Editing a minibinder against a cyanobacterial hemerythrin domain

The target was a hemerythrin HHE cation binding domain-containing protein from Cyanobacteriota, and the sequence used may be just one domain of it.

Target sequence: MVATLKDNQRKAIAMKLADMKVLQNQLIANEQKLISAINDGEITKRLQDMLKDDRESLGTIEAAIAKFGTASEPQEKVKNLTQTVDKIMGGSELDLYEKALQHEGMKHQLVMTGMLVHKCAQTAGEDWEEAIDPINKVNFQNRAHQEQLKAVIYALGTRELVGKEPDTSIWAAVEDGIAAAKGLFSGLAS

The binder was a helical minibinder of 64 residues.

Starting sequence: SDDEEKKKELAILIDLFFFAFSSKSGDPELIERIRKEVQRAVDEGKSMREVIRIMNAHYLKAIS

Co-folded model of the target and the binder:
Amino acid sequence: MVATLKDNQRKAIAMKLADMKVLQNQLIANEQKLISAINDGEITKRLQDMLKDDRESLGTIEAAIAKFGTASEPQEKVKNLTQTVDKIMGGSELDLYEKALQHEGMKHQLVMTGMLVHKCAQTAGEDWEEAIDPINKVNFQNRAHQEQLKAVIYALGTRELVGKEPDTSIWAAVEDGIAAAKGLFSGLAS
Amino acid sequence: SDDEEKKKELAILIDLFFFAFSSKSGDPELIERIRKEVQRAVDEGKSMREVIRIMNAHYLKAIS
């Protein structure tokens, strides 16, 4: 069996899955804080939708960890990152658009980690691929979330930096941005 | 100390920024100019908010 001959590689993938779980948990916490702090119905509705997706994605990550069967602790640097972001999200040092930018950056880190995990499992094949394949859905959802977050960041930043209402056309463009991003992402993931 | 903790936190946020920014920009000379700008701000003793605002301005431009 491939896993027996490559135990160190299997442990490395298990560590990346643990990183994903910690990142996903922190993204959920971020969204809860942003929803409570933002006074804008369009933005909070989108954050609530993303929160629902992220709770589902956490379950998918946990199921993949359980099915993969090899356990590991997350990297210390990832734990430190999530602790730092948690403090910033709950504090007053950053404005709302700046908090949204930090959140989007962490989304990006989760996407890149998840793409690596999924691609490595595809290359290894067999039971590695079978256990980890559902992570691809997490990756697509998080990438789509990044396009929504760009619009959220623009809207918040326009108000906070310029004192003007954002152009409402940004919301109409989100679906086109998601479709374009998913097309590019699907090419990278395959 | 509180000052040392803040420095560690800022370093982590700077790392997060460049990780995300380098995936959105393929221009290594631009990335290096921004690194120098950020490092200058840190060396000058700019506050965490000031350093983050520098990075966010570049990030907003890159995702626009």
């Amino acid at each position: 069996m491939v896993a027996t001959l490559k135990d160190n590689q299997r442990k490395a993938i298990a560590m990346k899955l643990a990183d994903m779980k910690v990142l996903q948990n922190q993204l959920i916490a971020n969204e809860q804080k942003l929803i409570s702090a933002i006074n804008d119905g369009e933005i909070t509705k989108r954050l609530q939708d993303m929160l629902k997706d992220d709770r589902e994605s956490l379950g998918t990550i946990e199921a993949a960890i359980a099915k993969f069967g090899t356990a590991s602790e997350p990297q210390e640097k990832v734990k430190n990152l999530t602790q730092t972001v948690d403090k910033i999200m709950g504090g007053s040092e950053l404005d709302l658009y700046e908090k949204a930018l930090q959140h989007e950056g962490m989304k990006h880190q989760l996407v890149m980690t998840g793409m690596l995990v999924h691609k490595c499992a595809q290359t290894a094949g067999e039971d590695w691929e079978e256990a980890i394949d559902p992570i691809n859905k997490v990756n697509f959802q998080n990438r789509a979330h990044q396009e929504q977050l760009k619009a959220v960041i623009y809207a918040l930043g326009t108000r906070e930096l310029v004192g003007k209402e954002p152009d409402t056309s940004i919301w109409a463009a989100v679906e086109d941005g998601i479709a374009a991003a998913k097309g590019l992402f699907s090419g990278l993931a395959s | 100390s509180d000052d040392e903790e803040k420095k560690k936190e800022l370093a982590i946020l700077i790392d997060l920024f460049f990780f995300a920014f380098s995936s959105k920009s393929g221009d290594p000379e631009l990335i290096e100019r921004i690194r120098k700008e950020v490092q200058r701000a840190v060396d000058e003793g700019k506050s965490m908010r000031e350093v983050i605002r520098i990075m966010n301005a570049h990030y907003l431009k890159a995702i626009s």

The site was mostly helical. It combined the target's greasy L81, I88, L101, M112 and I153 with the polar T84, K87, H108 and Q109, and with an acidic stretch made of E93 and D95 in a loop and E98 and E104 in the following helix. The binder met it with helices 1 and 3.

All structures and binding outcomes here were computed by a model, not measured. Each variant was compared with its parent, the best design up to that point. Edits always refer to the binder.

1. I12V was predicted to be neutral. In helix 1, I12 had packed against the target's N80, L81 and T84. Valine, a carbon shorter, kept L81 and T84 but no longer reached N80, which suggests that this contact mattered little. The starting design remained the parent.

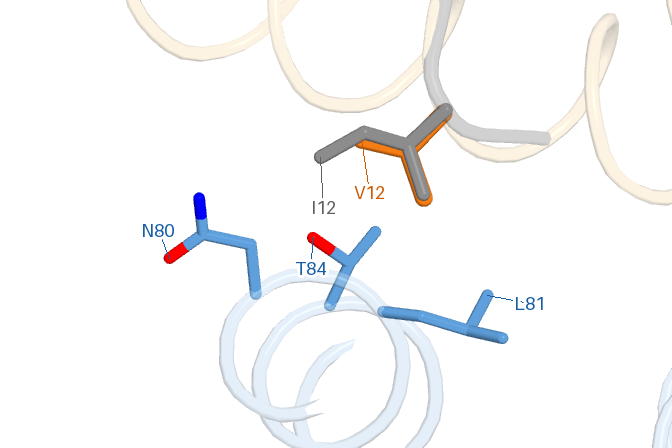
I12V beside the target's N80, L81 and T84, with the old side chain in gray, the new one in orange and target residues in blue, as in all the close-ups. Dashes in these pictures mark polar contacts in a single prediction; the discussion ignores those that don't recur across predictions.

2. E9M, A20V and S23D, all in helix 1, were together predicted to be beneficial. M9 gave up glutamate's salt bridge to the target's K87 but still lay against T84 and K87, and it also reached I88. V20 added the target's G105 to alanine's contact with H108, while D23 kept serine's hydrogen bond and packing with H108. Elsewhere, the binder's M48 gained contact with E93, and its Y59 stopped packing against E104. Fuller nonpolar packing may explain the gain, though no edit could be credited alone. All three were carried forward.

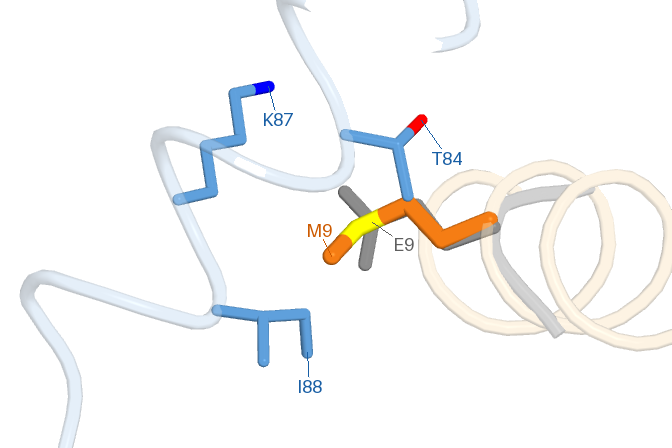
E9M with the target's T84, K87 and I88.

3. I63M left predicted affinity about the same. Near the end of helix 3, isoleucine and methionine both rested against the target's K150, presumably on the hydrocarbon part of the lysine. The parent kept I63.

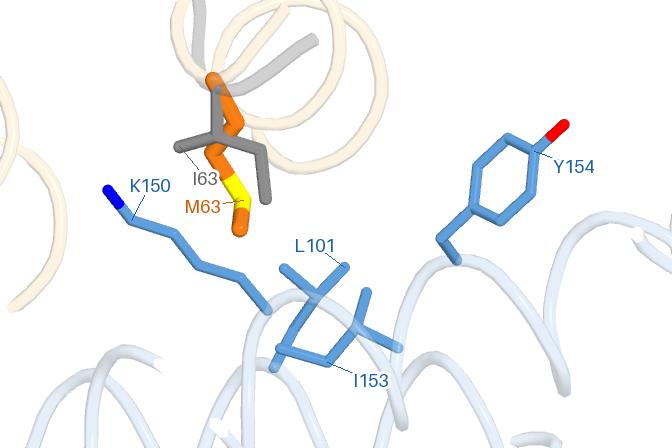
I63M with the target's L101, K150, I153 and Y154.

4. M9E, V20L and R53K made the binder far less likely to bind, by the model. No reliable complex emerged, so the new contacts were unknown. In the parent, M9 had covered the target's T84, K87 and I88, V20 had sat against G105 and H108, and R53 in helix 3 had formed salt bridges with D95 and E98. Glutamate had been workable at position 9 in the starting design, so crowding by the longer L20 is one possible cause. The edits were dropped.

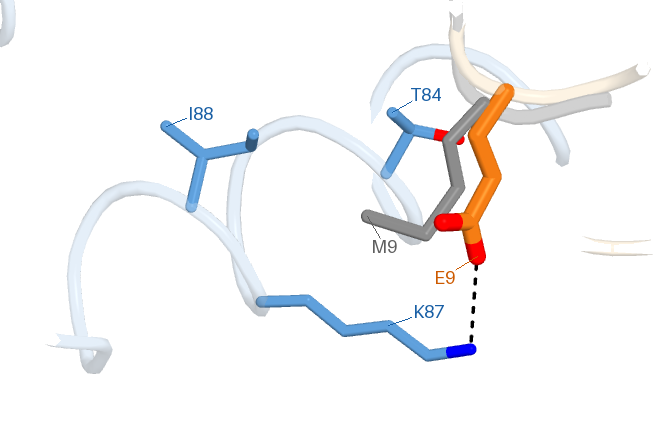
M9E with the target's T84, K87 and I88.

5. V20I, R53P and S64D were predicted to be deleterious, and the model could not place the variant with confidence. Isoleucine added bulk where V20 had met the target's G105 and H108. Proline removed the charge that had paired with D95 and E98, and it tends to disrupt helices. The terminal S64 had made no lasting contact. Either of the first two edits could have been responsible, and the parent stood.

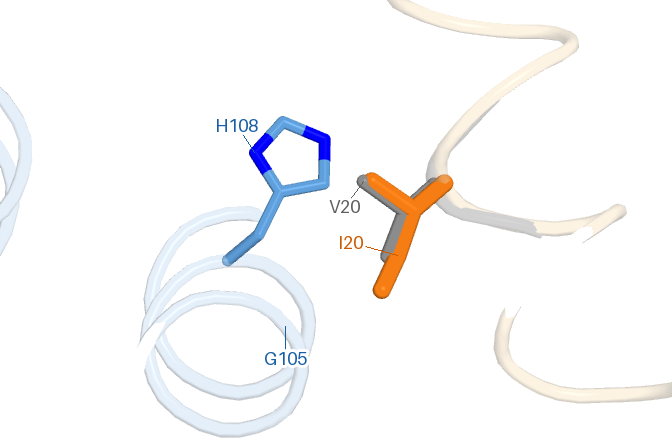
V20I with the target's G105 and H108.

6. With E5K, K6R and F19Y in helix 1, predicted affinity was lower. The binding mode was too uncertain to read. E5 had formed a salt bridge with the target's K87, so lysine there may have turned attraction into repulsion. K6 had only grazed E93, and tyrosine added a hydroxyl to a ring that had packed against H108, Q109 and M112. None of the edits was kept.

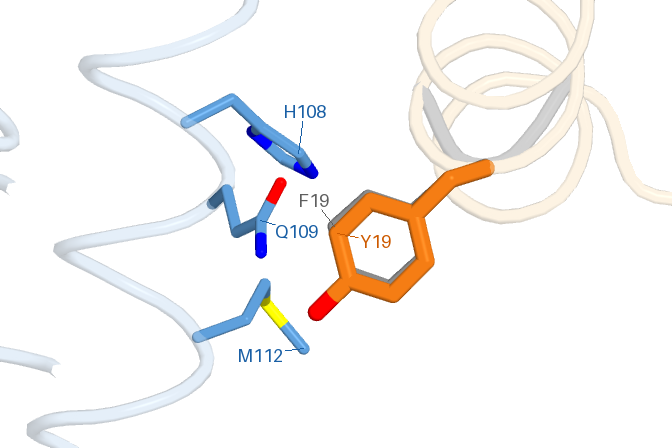
F19Y with the target's H108, Q109 and M112.

7. I12A, D23G and L60F left the binder less likely to bind, by the model, again without a dependable structure. Alanine removed most of the side chain that had covered the target's N80, L81 and T84. Glycine, a poor helix former, could not supply D23's side-chain hydrogen bond to H108. In helix 3, phenylalanine put a rigid ring where L60 had met Y97 and L101. Any of these might have hurt, and the parent was unchanged.

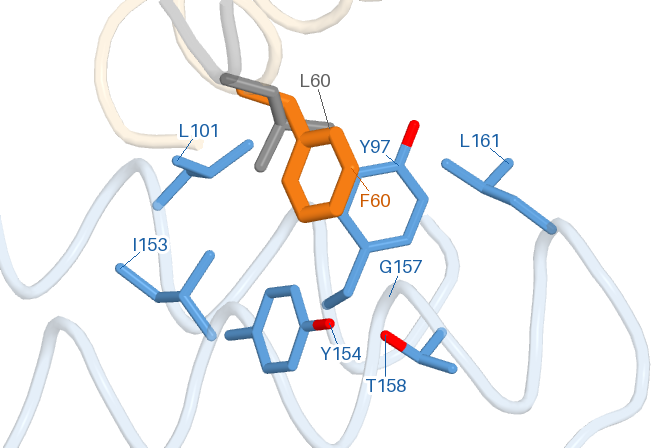
L60F with the target's Y97, L101, I153, Y154, G157, T158 and L161.

8. M9Q, D23E and R49T were predicted to be deleterious. Q9 held on to the target's T84 but lost K87 and I88. E23 still touched H108, without the hydrogen bond. In helix 3, R49 had packed against E93, hydrogen-bonded to its backbone and formed a salt bridge with D95, whereas the short T49 only brushed E93 and L94. The binder's R53 gained packing against E98, but I12 lost T84 and M48 lost E93. The cost was probably spread over these losses, and the variant was set aside.

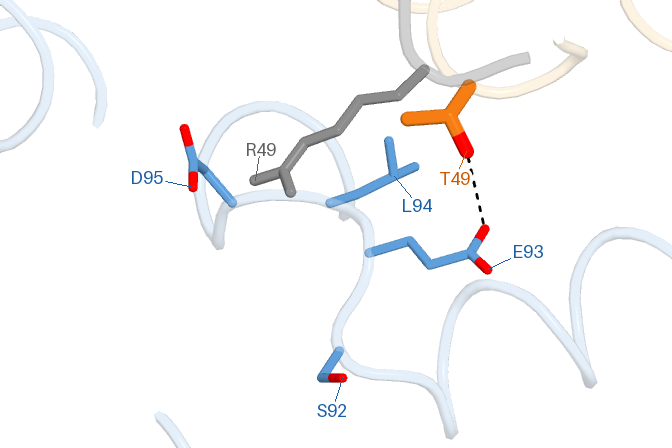
R49T with the target's S92, E93, L94 and D95.

9. E5A, L13V and K24I gave a much lower predicted affinity and no trustworthy complex. These helix 1 edits removed the charges behind two salt bridges, E5 to the target's K87 and K24 to its E104, and shortened the leucine that had lain against T84 and I88. Their separate costs could not be told apart. The parent stayed.

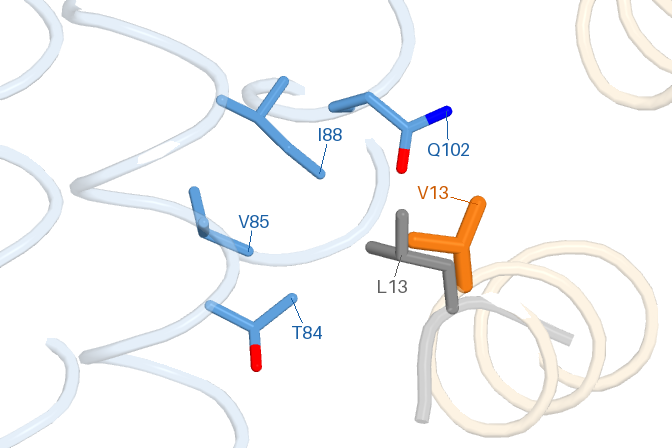
L13V with the target's T84, V85, I88 and Q102.

10. Y59R was predicted to be strongly beneficial. In helix 3, tyrosine had packed against the target's L101 and hydrogen-bonded to E104. Arginine kept that packing, formed a salt bridge with E104 and added a hydrogen bond to the backbone of L101. The binder's L16 also gained contact with Q109, and its K24 with H108. A long hydrocarbon stem with a positive tip seems well suited to a leucine lying beside a glutamate. This variant became the parent.

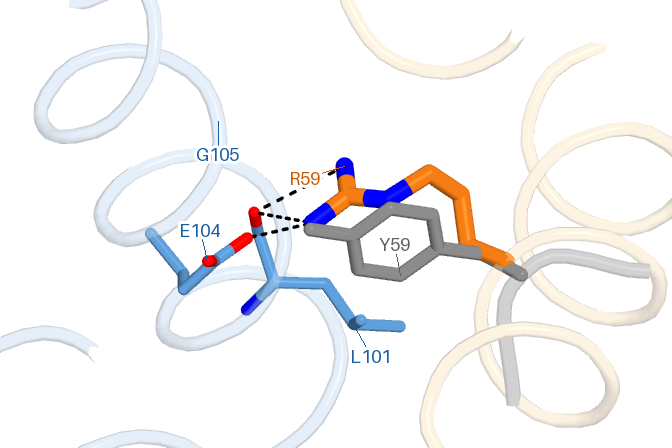
Y59R with the target's L101, E104 and G105.

11. F19L was neutral in the prediction. Leucine packed against the target's Q109 and M112 just as phenylalanine had, so this helix 1 position apparently did not need an aromatic ring. F19 was retained.

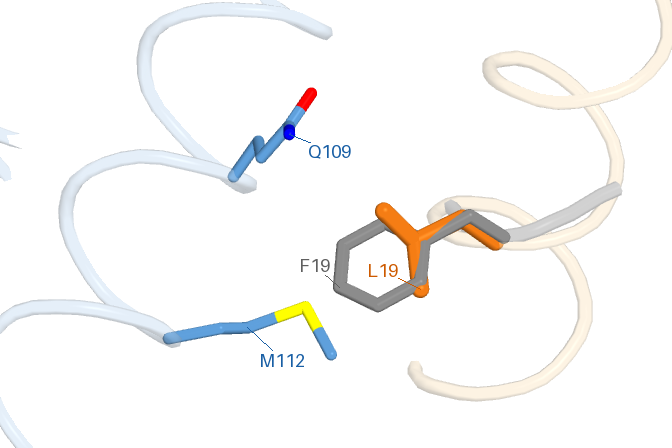
F19L with the target's Q109 and M112.

12. R59F made binding far less likely, by the model. Phenylalanine still packed against the target's L101 but could form neither the backbone hydrogen bond nor the salt bridge to E104. The binder's L16 also lost Q109, K24 lost H108, and N56 lost its hydrogen bond to E98. Together with the earlier tyrosine, this suggests that packing on L101 was not enough to explain arginine's advantage. R59 stayed.

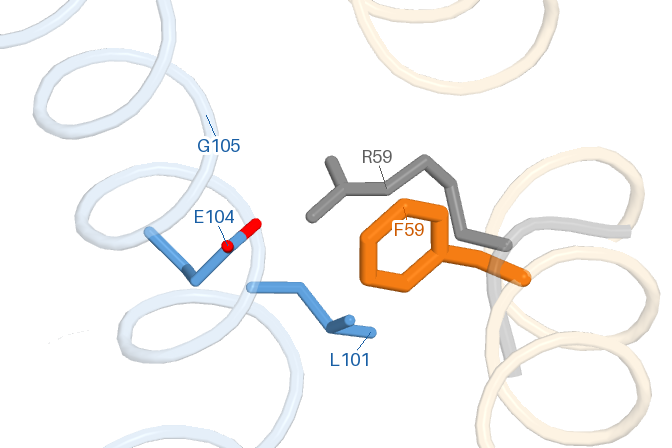
R59F with the target's L101, E104 and G105.

13. L13Y, R49Y and N56W were predicted to be strongly deleterious, and the model found no convincing arrangement. Large rings replaced L13, which had packed against the target's T84 and I88, R49, which had gripped E93 and D95, and N56, which had hydrogen-bonded to E98 and touched L101. Crowding and lost polar contacts are both plausible causes. The edits were discarded.

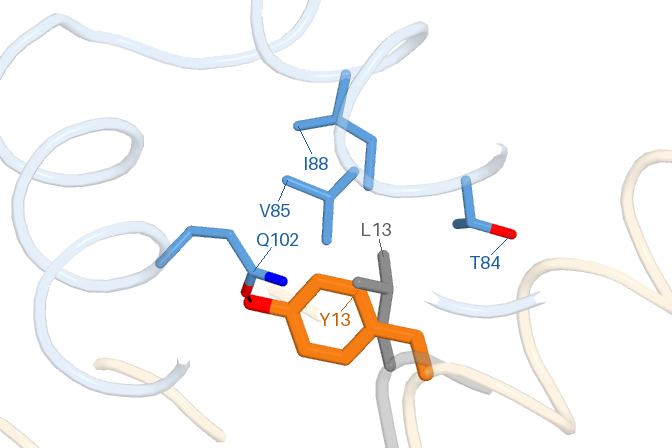
L13Y with the target's T84, V85, I88 and Q102.

14. With R53K and N56S in helix 3, predicted affinity was higher. K53 only skimmed the target's E98, giving up arginine's salt bridges to D95 and E98. S56 kept asparagine's hydrogen bond to E98 and packed against Y97 and E98 instead of L101. The binder's L16 lost Q109. Serine may have fitted more snugly, but the contacts do not clearly explain the gain. Both edits were carried forward.

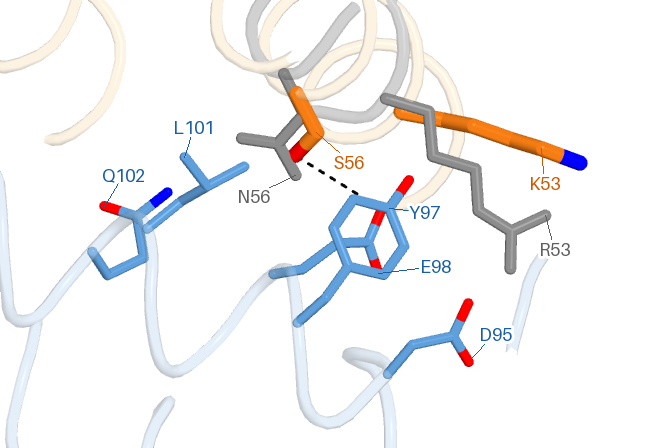
N56S and R53K with the target's D95, Y97, E98, L101 and Q102.

15. I12L, D23E and I63T lowered predicted affinity sharply. L12 kept the target's N80 and L81 but lost T84. E23 lay against H108 and M112 without aspartate's hydrogen bond to H108, the same bond it had missed in variant 8, perhaps through being too long. T63 lost isoleucine's contacts with K150 and I153, and the binder's S56 stopped packing against E98. With losses on both helices, no single edit could be blamed. The parent was kept.

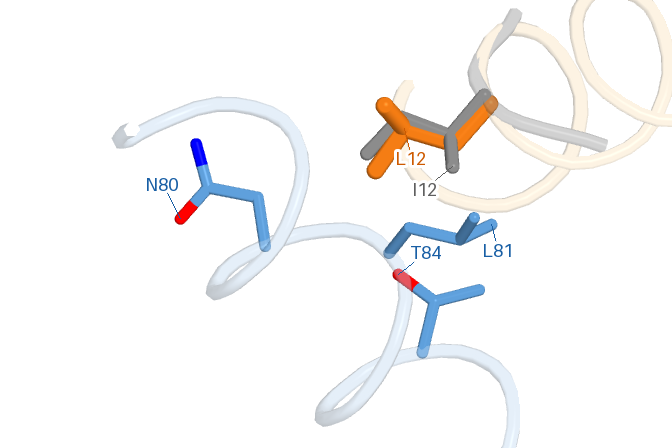
I12L with the target's N80, L81 and T84.

16. E5R, F19W and S56A were strongly deleterious in the prediction. R5 put a positive charge close to the target's K87, where glutamate had formed a salt bridge. W19 kept Q109 but lost M112. A56, lacking serine's hydroxyl, lost the hydrogen bond to E98 and made only glancing contact with Y97, E98 and L101. Repulsion and looser contacts may both have contributed, and none of the edits was adopted.

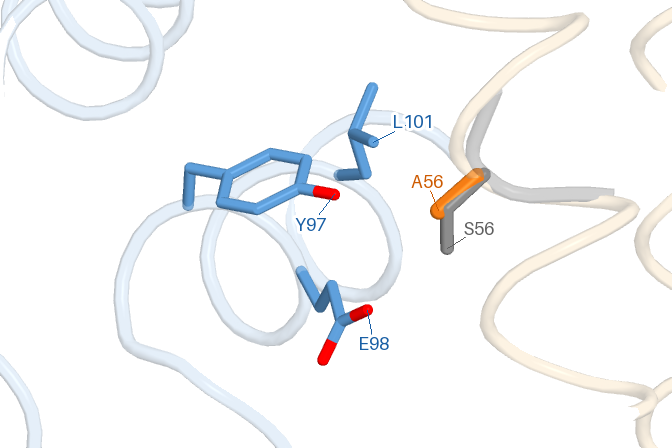
S56A with the target's Y97, E98 and L101.

17. D3E, L16S and K24R in helix 1 made the binder more likely to bind, by the model. Position 3 had no lasting target contact before or after, and S16 touched the target's L81 as leucine had. R24 kept lysine's salt bridge to E104 and packing against H108, and added a hydrogen bond to H108. That bond is a plausible source of the gain, though it was not tested alone. Meanwhile, the binder's M9 lost I88, and R59 lost both its salt bridge and its backbone hydrogen bond, so these were evidently not indispensable here. This variant became the parent.

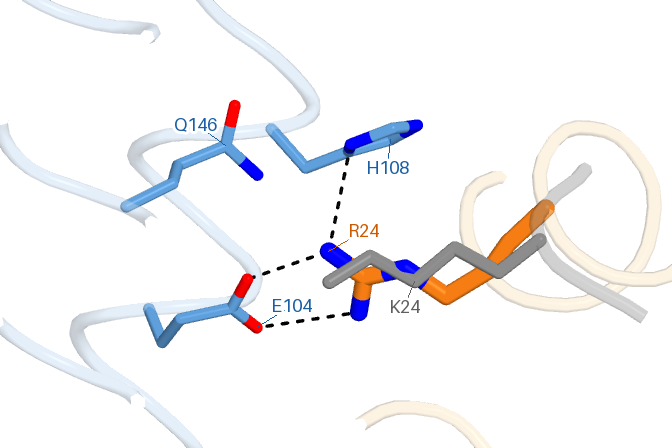
K24R with the target's E104, H108 and Q146.

18. R24H and I52P gave a far lower predicted affinity. Histidine, shorter and mostly uncharged, lost the salt bridge to the target's E104 and the hydrogen bond to H108, which it now hardly reached. P52 still packed against L94 like isoleucine, but may have strained helix 3. The binder's M9 and M48 gained contact with I88 and K53 formed a salt bridge with E98, while S56 lost its hydrogen bond to E98. The gains apparently did not compensate, and the parent stood.

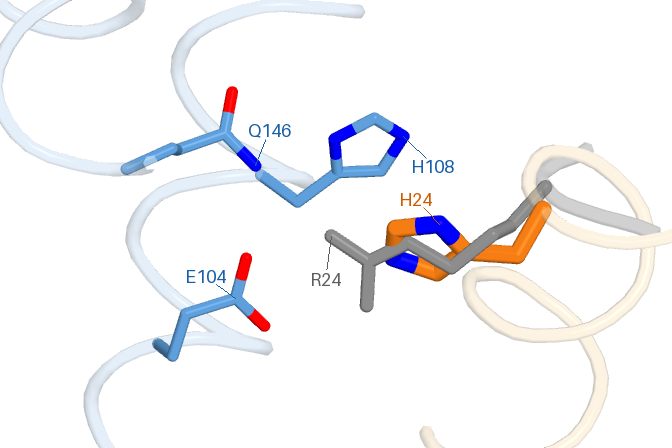
R24H with the target's E104, H108 and Q146.

The best design overall was variant 17, which carried D3E, E9M, L16S, A20V, S23D, K24R, R53K, N56S and Y59R. Its predicted affinity was far higher than that of the starting design, and its interface was modelled with confidence.

Final sequence: SDEEEKKKMLAILIDSFFFVFSDRSGDPELIERIRKEVQRAVDEGKSMREVIKIMSAHRLKAIS

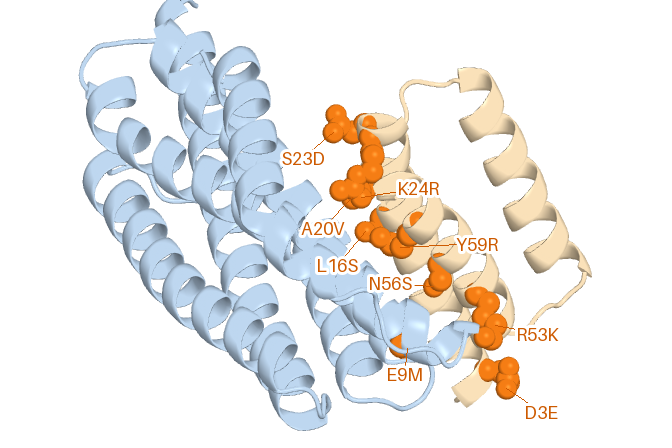
The whole final complex, with the target in pale blue, the binder in pale orange and the side chains that differ from the start as orange spheres.

Along binder helix 1, the predictions favored nonpolar side chains of moderate size: M9, I12 and L13 over the target's N80 to I88 stretch, phenylalanine or leucine at 19 against Q109 and M112, and valine at 20 against G105 and H108. Valine served about as well at 12. Around these they favored matched polar groups, with glutamate at 5 facing K87, aspartate at 23 hydrogen-bonding to H108, and arginine at 24 spanning E104 and H108.

Along helix 3, they favored arginine at 49 for the target's acidic loop, I52 against L94, a small hydrogen-bonding serine at 56 beside E98, and isoleucine or methionine at 63 against K150. The clearest single preference was arginine over an aromatic ring at 59, near L101 and E104.

The other warnings came from combined edits and are less certain. The predictions went against variants with a positive charge at 5, residues larger than valine at 20, glutamate or glycine at 23, bulky rings at 13 or 56, loss of the positive charge at 24 or 49, or proline within helix 3.